The target is the NAD/NADP transhydrogenase alpha subunit from Bacillales, or possibly one domain of it. The site is a helix bearing aromatic and acidic side chains, together with neighbouring strands and loops.

Target sequence: MKCIAVYTNSFELFSDIFEQVINTPLADNEEKVIEGITVSESGEVPQNYIDKMKTKTEVVVMKVKDSDITILQHRDVFEIFLPEKEKVVMS

The binder starts as this 119-residue nanobody: QVQLVESGGGVVQPGRSLRLSCAASGFTFSSYNMGWYRQAPGKQRELVAYIHHKGLLERYADSVKGRFTISRDNSKNTMYLQMNSLKPEDTAVYYCARRRPGKDSADYWGQGTQVTVSS

In silico complex, binder last:
């Protein structure tokens, strides 16, 4: 599962750049600066990391409306977990 | 001129629901993140719910998660707060607010609408 880390502790700043972040191409382990905020990509994140983080009281779990995108906020980082782009509907 | 006008407040029994509306005018509504705030007597004003300008992200105070739902209709320049399973501790004046771009604050506020939850 693709993970994009956004290094800020401000939800407002995160929210302002969120759409730009998910639409910016990042290579594996690439780092960019978007609106003064460091953004990095991890090519692989194990599912048990996500499951463990969701159980921690200091972690805020957010969902993106009408999508399978999950966001975890803890301290100075927002981690965006992107699913596969879409399912093909077979008839 | 920026205007935010809340409506839908009232007096209800615990466990009931209310839906607040915020009519916005005088600015490009679809360009601004918005928030609902509340202020109970003797308390500081607190952010209750937040919504991204395209409706992509929502955030709630812990005290209202699972009970309150923020939404917006950019074609009608209107924001909503659906408040379910109301409790006496939800009693407050509720304010619609426009969020400042790139800031952790609001710059314009409505007049407020009173919500009272009592048996």
């Amino acid at each position: 599962m693709k993970c994009i880390a956004v290094y800020t502790n401000s939800f407002e700043l995160f929210s302002d750049i969120f759409e730009q972040v998910i639409n910016t191409p990042l290579a594996d382990n690439e780092e960019k600066v978007i609106e003064g905020i460091t953004v990095s990509e991890s090519g692989e994140v194990p599912q048990n990391y996500i499951d463990k983080m969701k159980t921690k009281t200091e972690v805020v779990v957010m969902k993106v409306k009408d999508s399978d995108i999950t966001i975890l906020q803890h301290r100075d980082v927002f981690e965006i977990f992107l699913p596969e782009k879409e399912k093909v509907v077979m008839s | 001129q920026v205007q935010l006008v809340e409506s839908g407040g009232g007096v209800v029994q615990p466990g009931r629901s209310l839906r607040l509306s915020c009519a916005a005018s005088g600015f490009t509504f679809s360009s601004y993140n918005m928030g609902w705030y509340r202020q109970a007597p003797g308390k500081q004003r607190e952010l209750v719910a937040y919504i991204h300008h395209k409706g992509l992200l929502e955030r709630y105070a812990d005290s209202v998660k699972g009970r309150f739902t923020i939404s917006r209709d950019n074609s009608k320049n209107t924001m909503y707060l659906q408040m379910n399973s109301l409790k006496p501790e939800d009693t407050a004046v509720y304010y619609c607010a426009r969020r400042r771009p790139g800031k952790d604050s609001a710059d314009y506020w409505g007049q407020g609408t009173q919500v009272t939850v009592s048996s």

All structures here are predicted, and every binding outcome is computed from them rather than measured. Numbering runs sequentially along each chain, without an antibody scheme. Each variant mutates the reference, the best binder so far, and a mutation carries forward only when its variant becomes the new reference.

## K54->L

Binder K54, in CDR2, lies against target E19 and forms a salt bridge with it. Would K54->L make the binder better?

Prediction: Probably not; it looks worse. No reliable bound arrangement emerges, plausibly because leucine cannot pair with the acid.

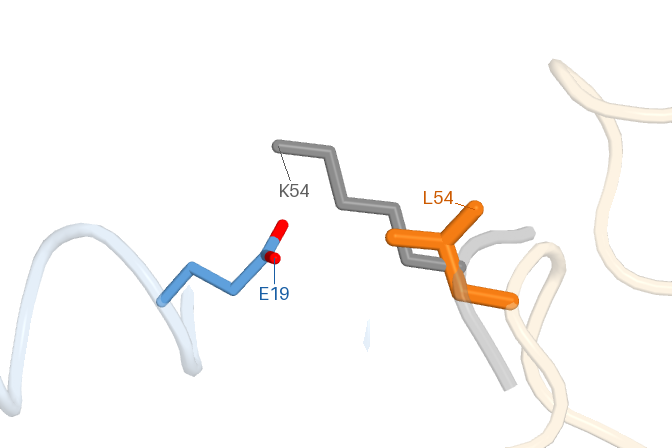
K54->L beside target E19, with the old side chain gray, the new one orange and the target blue. Only one of the repeated predictions is pictured each time, with dashes for its possible hydrogen bonds; the text follows the consensus of the predictions, so the two can differ.

## G55->A

Binder G55, in CDR2, only grazes target K65. Is binding worse or better with G55->A?

Prediction: Neither; it looks about unchanged. Alanine also just brushes K65, so its methyl group seems to add little.

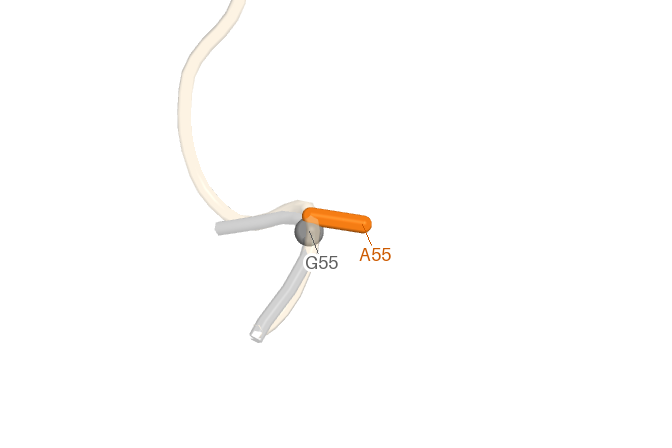
G55->A, with no target residue near enough to draw.

## K103->G

Binder K103, in CDR3, makes marginal contact with target E12. What is the expected effect of K103->G?

Prediction: It is expected to diminish binding. The binder's placement becomes uncertain. So faint a contact hardly explains this, though lost charge or a looser loop could contribute.

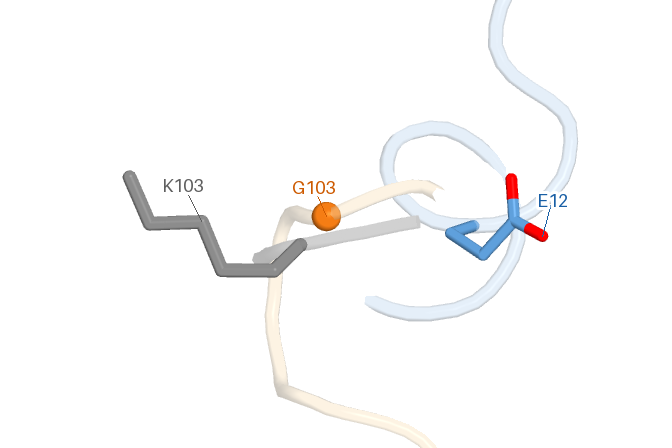
K103->G near target E12.

## L57->N

Binder L57, in CDR2, nestles against target F14, S15 and F18. How does L57->N compare with the reference?

Prediction: It probably underperforms. No convincing complex is modelled, perhaps because a polar amide is a poor partner for phenylalanine rings.

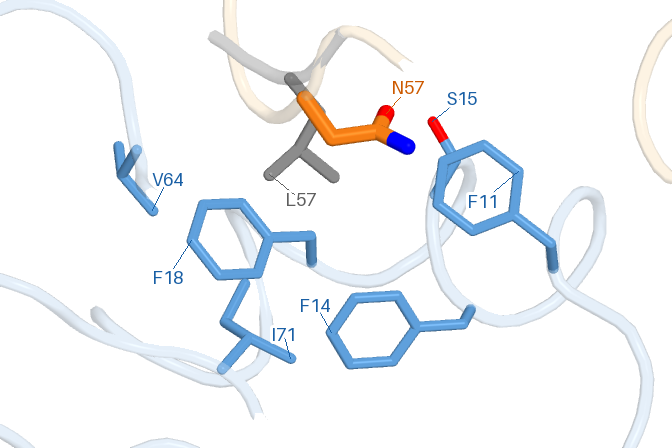
L57->N laid onto the earlier design's pose, among target F11, F14, S15, F18, V64 and I71.

## H53->R

Binder H53, in CDR2, has no consistent contact with the target. What happens to affinity with H53->R?

Prediction: Modelled affinity rises, and this variant becomes the reference. R53 forms a salt bridge with target D16 and a hydrogen bond to its backbone. Arginine's length and charge likely let it engage an acid that histidine misses.

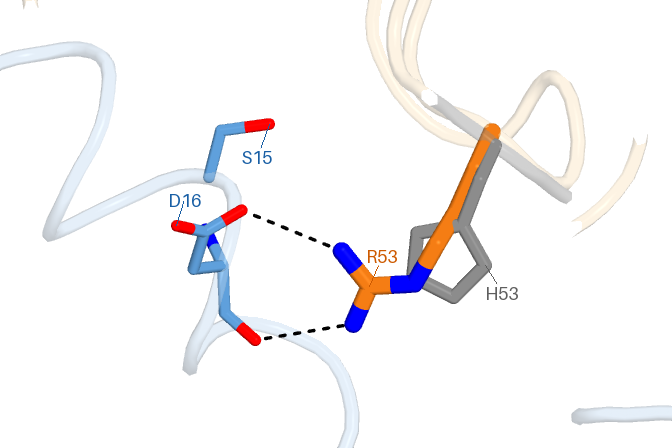
H53->R beside target S15 and D16.

## H52->S

Binder H52, in CDR2, hydrogen-bonds to the backbone of target S15. How does H52->S fare against the reference?

Prediction: It fares about equally. S52 touches and hydrogen-bonds to target E19, and the backbone of binder K54 also bonds to E19. However, K54 loses its salt bridge, and binder R53 and G102 lose hydrogen bonds to target D16. Gains and losses may cancel.

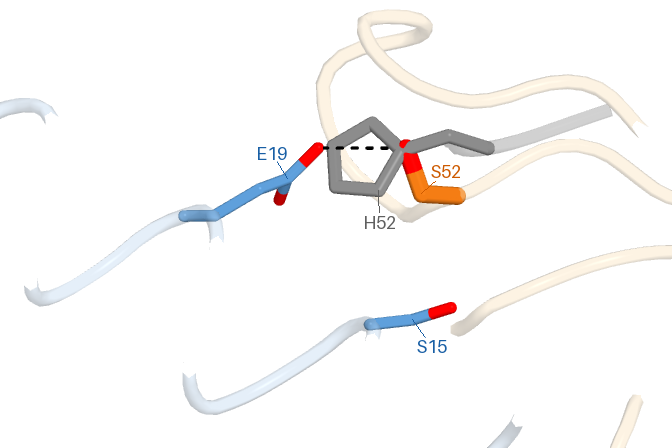
H52->S with target S15 and E19.

## K54->L alongside R53

Binder K54 still pairs with target E19. With R53 now next door, would K54->L make the binder better?

Prediction: Probably not; it looks far worse. Again the binder cannot be placed reliably, suggesting that the added arginine does not make up for a hydrophobic residue at 54.

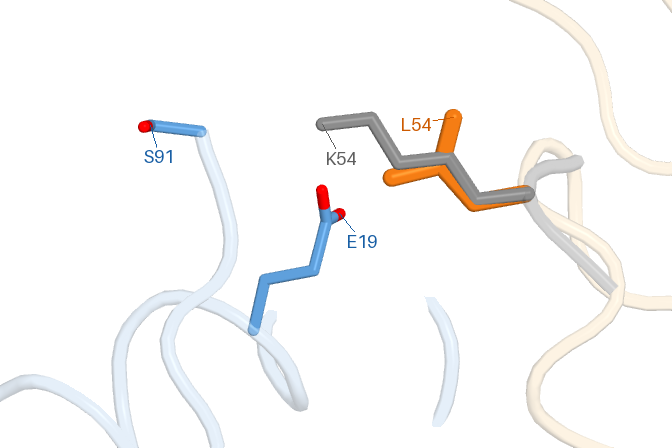
K54->L near target E19 and S91.

## K54->T

Threonine is a short, neutral alternative to binder K54, the partner of target E19. Is binding worse or better with K54->T?

Prediction: Binding is computed to be worse. T54 rests against E19 without a salt bridge. Binder R53 picks one up with E19, but binder N33, Y50 and L56 lose contacts along the helix. Position 54 appears to need reach and charge.

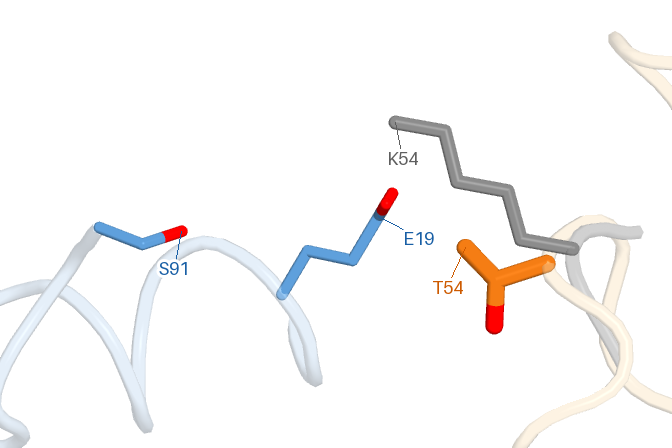
K54->T near target E19 and S91.

## R59->L

Binder R59, in CDR2, leans on target F11 and hydrogen-bonds to target Q73. What effect should R59->L have?

Prediction: It is expected to weaken binding. L59 keeps the F11 contact but cannot bond to Q73. That loss seems to outweigh a new hydrogen bond from binder D104 to target S10.

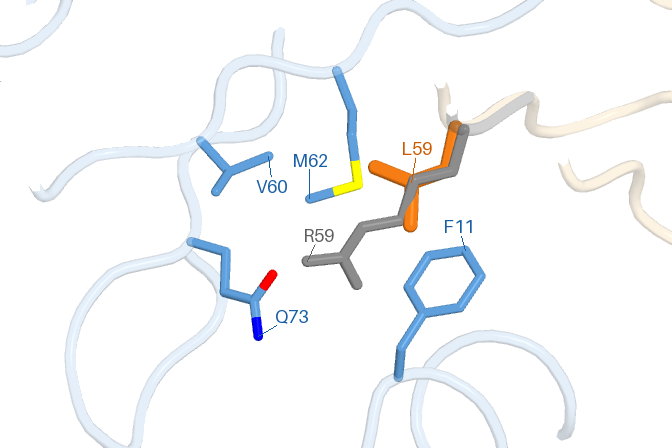
R59->L among target F11, V60, M62 and Q73.

## L57->T

Binder L57 sits against target F14, S15 and F18. How does L57->T measure up to the reference?

Prediction: It probably underperforms by a wide margin, and no dependable binding mode appears. Like asparagine, threonine is smaller and more polar than leucine, suggesting that this patch needs hydrophobic bulk.

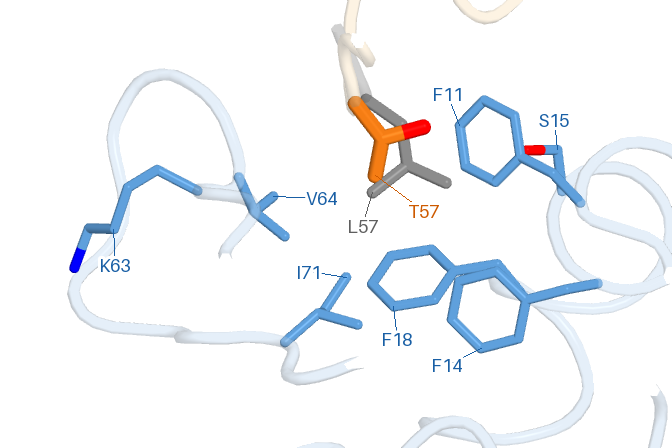
L57->T among target F11, F14, S15, F18, K63, V64 and I71.

## H52->R

Binder H52 bonds to the backbone of target S15. What happens to affinity when H52->R is introduced?

Prediction: Modelled affinity falls sharply, and the complex is left uncertain. Since serine is tolerated, arginine may be too large here, despite the acids nearby.

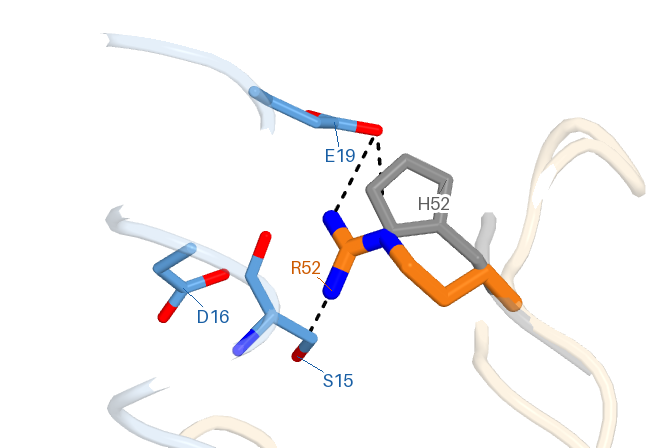
H52->R with target S15, D16 and E19.

## K54->R

Binder K54 offers a positive charge to target E19. How does the K54->R variant fare?

Prediction: It fares about as well as the reference, so lysine stays. R54 keeps the salt bridge and reaches target S91, while binder N33 loses its hydrogen bond to target E12. Set beside leucine and threonine, this points to a preference for a long, positive side chain.

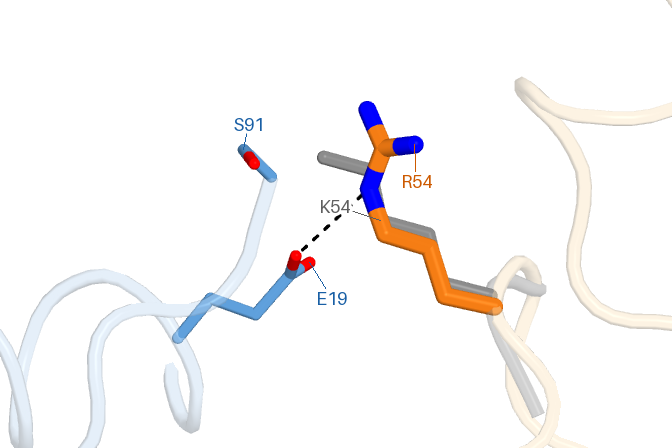
K54->R near target E19 and S91.

## G102->F

Binder G102, in CDR3, hydrogen-bonds through its backbone to target D16. Would G102->F make the binder better?

Prediction: Probably, yes; it becomes the reference. F102 keeps that bond and settles against target L13, D16, I17 and E35. Elsewhere, binder H52 and R53 engage target E19, while binder N33 and H52 lose hydrogen bonds to target E12 and S15, respectively. The ring likely helps by covering surface that glycine leaves bare.

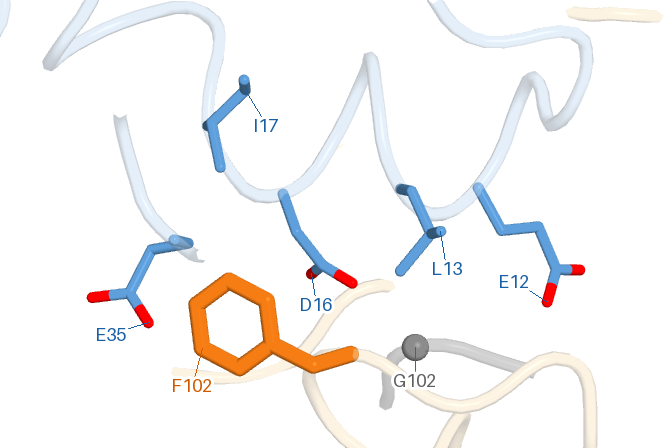
G102->F among target E12, L13, D16, I17 and E35.

## R99->K

Binder R99, in CDR3, forms a salt bridge with target E12. Is binding worse or better with R99->K?

Prediction: Binding is computed to be better, making this the reference. K99 keeps the bridge, and binder K54 gains a hydrogen bond to the backbone of target M90. Lysine may fit more easily, but the local contacts do not explain the gain.

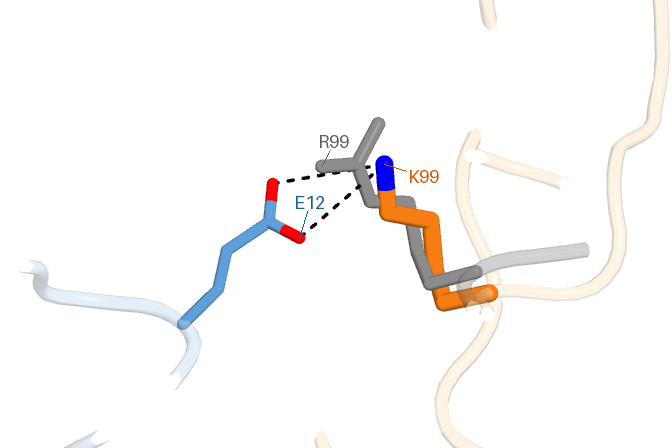
R99->K beside target E12.

## F102->N

Binder F102 covers target D16, I17 and E35. What is the expected effect of F102->N?

Prediction: It is expected to diminish binding. N102 retains only the backbone hydrogen bond to D16, and binder K54 and L56 lose touch with target M90. Glycine, phenylalanine and asparagine all make that bond, so phenylalanine's advantage probably lies in packing.

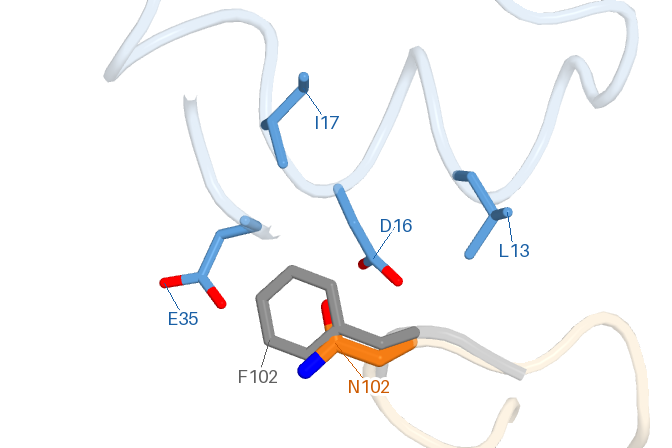
F102->N among target L13, D16, I17 and E35.

## E58->Y

Binder E58, in CDR2, scarcely reaches target F11. How does E58->Y compare with the reference?

Prediction: It probably underperforms. Y58 also only skims F11, and binder K54 loses its hydrogen bond to target M90. Contacts at 58 offer no explanation, so the effect may be indirect.

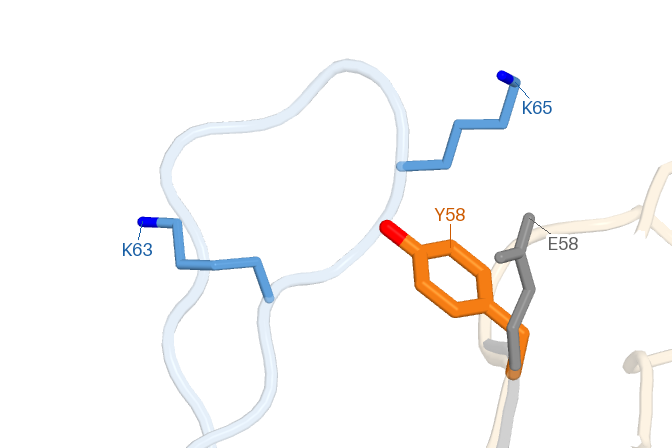
E58->Y near target K63 and K65.

## What does this target want from a binder?

The best design overall carries H53->R/R99->K/G102->F. It is predicted to bind far better than the start, with a confidently modelled interface.

Final sequence: QVQLVESGGGVVQPGRSLRLSCAASGFTFSSYNMGWYRQAPGKQRELVAYIHRKGLLERYADSVKGRFTISRDNSKNTMYLQMNSLKPEDTAVYYCARKRPFKDSADYWGQGTQVTVSS

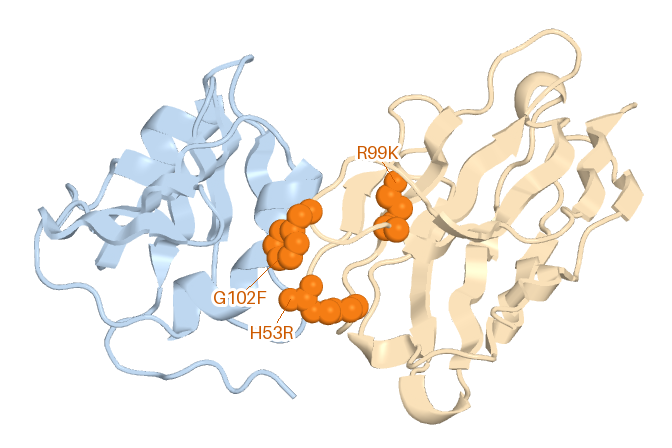
The whole final complex, with the target pale blue, the binder pale orange and side chains that differ from the start as orange spheres.

The predictions favor positive side chains facing the helix's acids: binder R53 at target D16 and E19, lysine or arginine at binder 54 beside E19, and binder K99 at target E12. They also favor hydrophobic cover, with binder L57 on target F11, F14 and F18, and binder F102 over target I17 and its neighbours. Binder R59 combines packing on target F11 with a hydrogen bond to target Q73.

Binder N33, Y50 and L56 also support the modelled interface, L56 through a backbone bond to target K65, though no variant tests them.

The predictions argue against neutral residues at binder 54, small polar ones at 57, arginine at 52, tyrosine at 58, leucine at 59, asparagine at 102 and glycine at 103. Even at this acidic site, they favor added positive charge only where it appears to have room to reach a partner.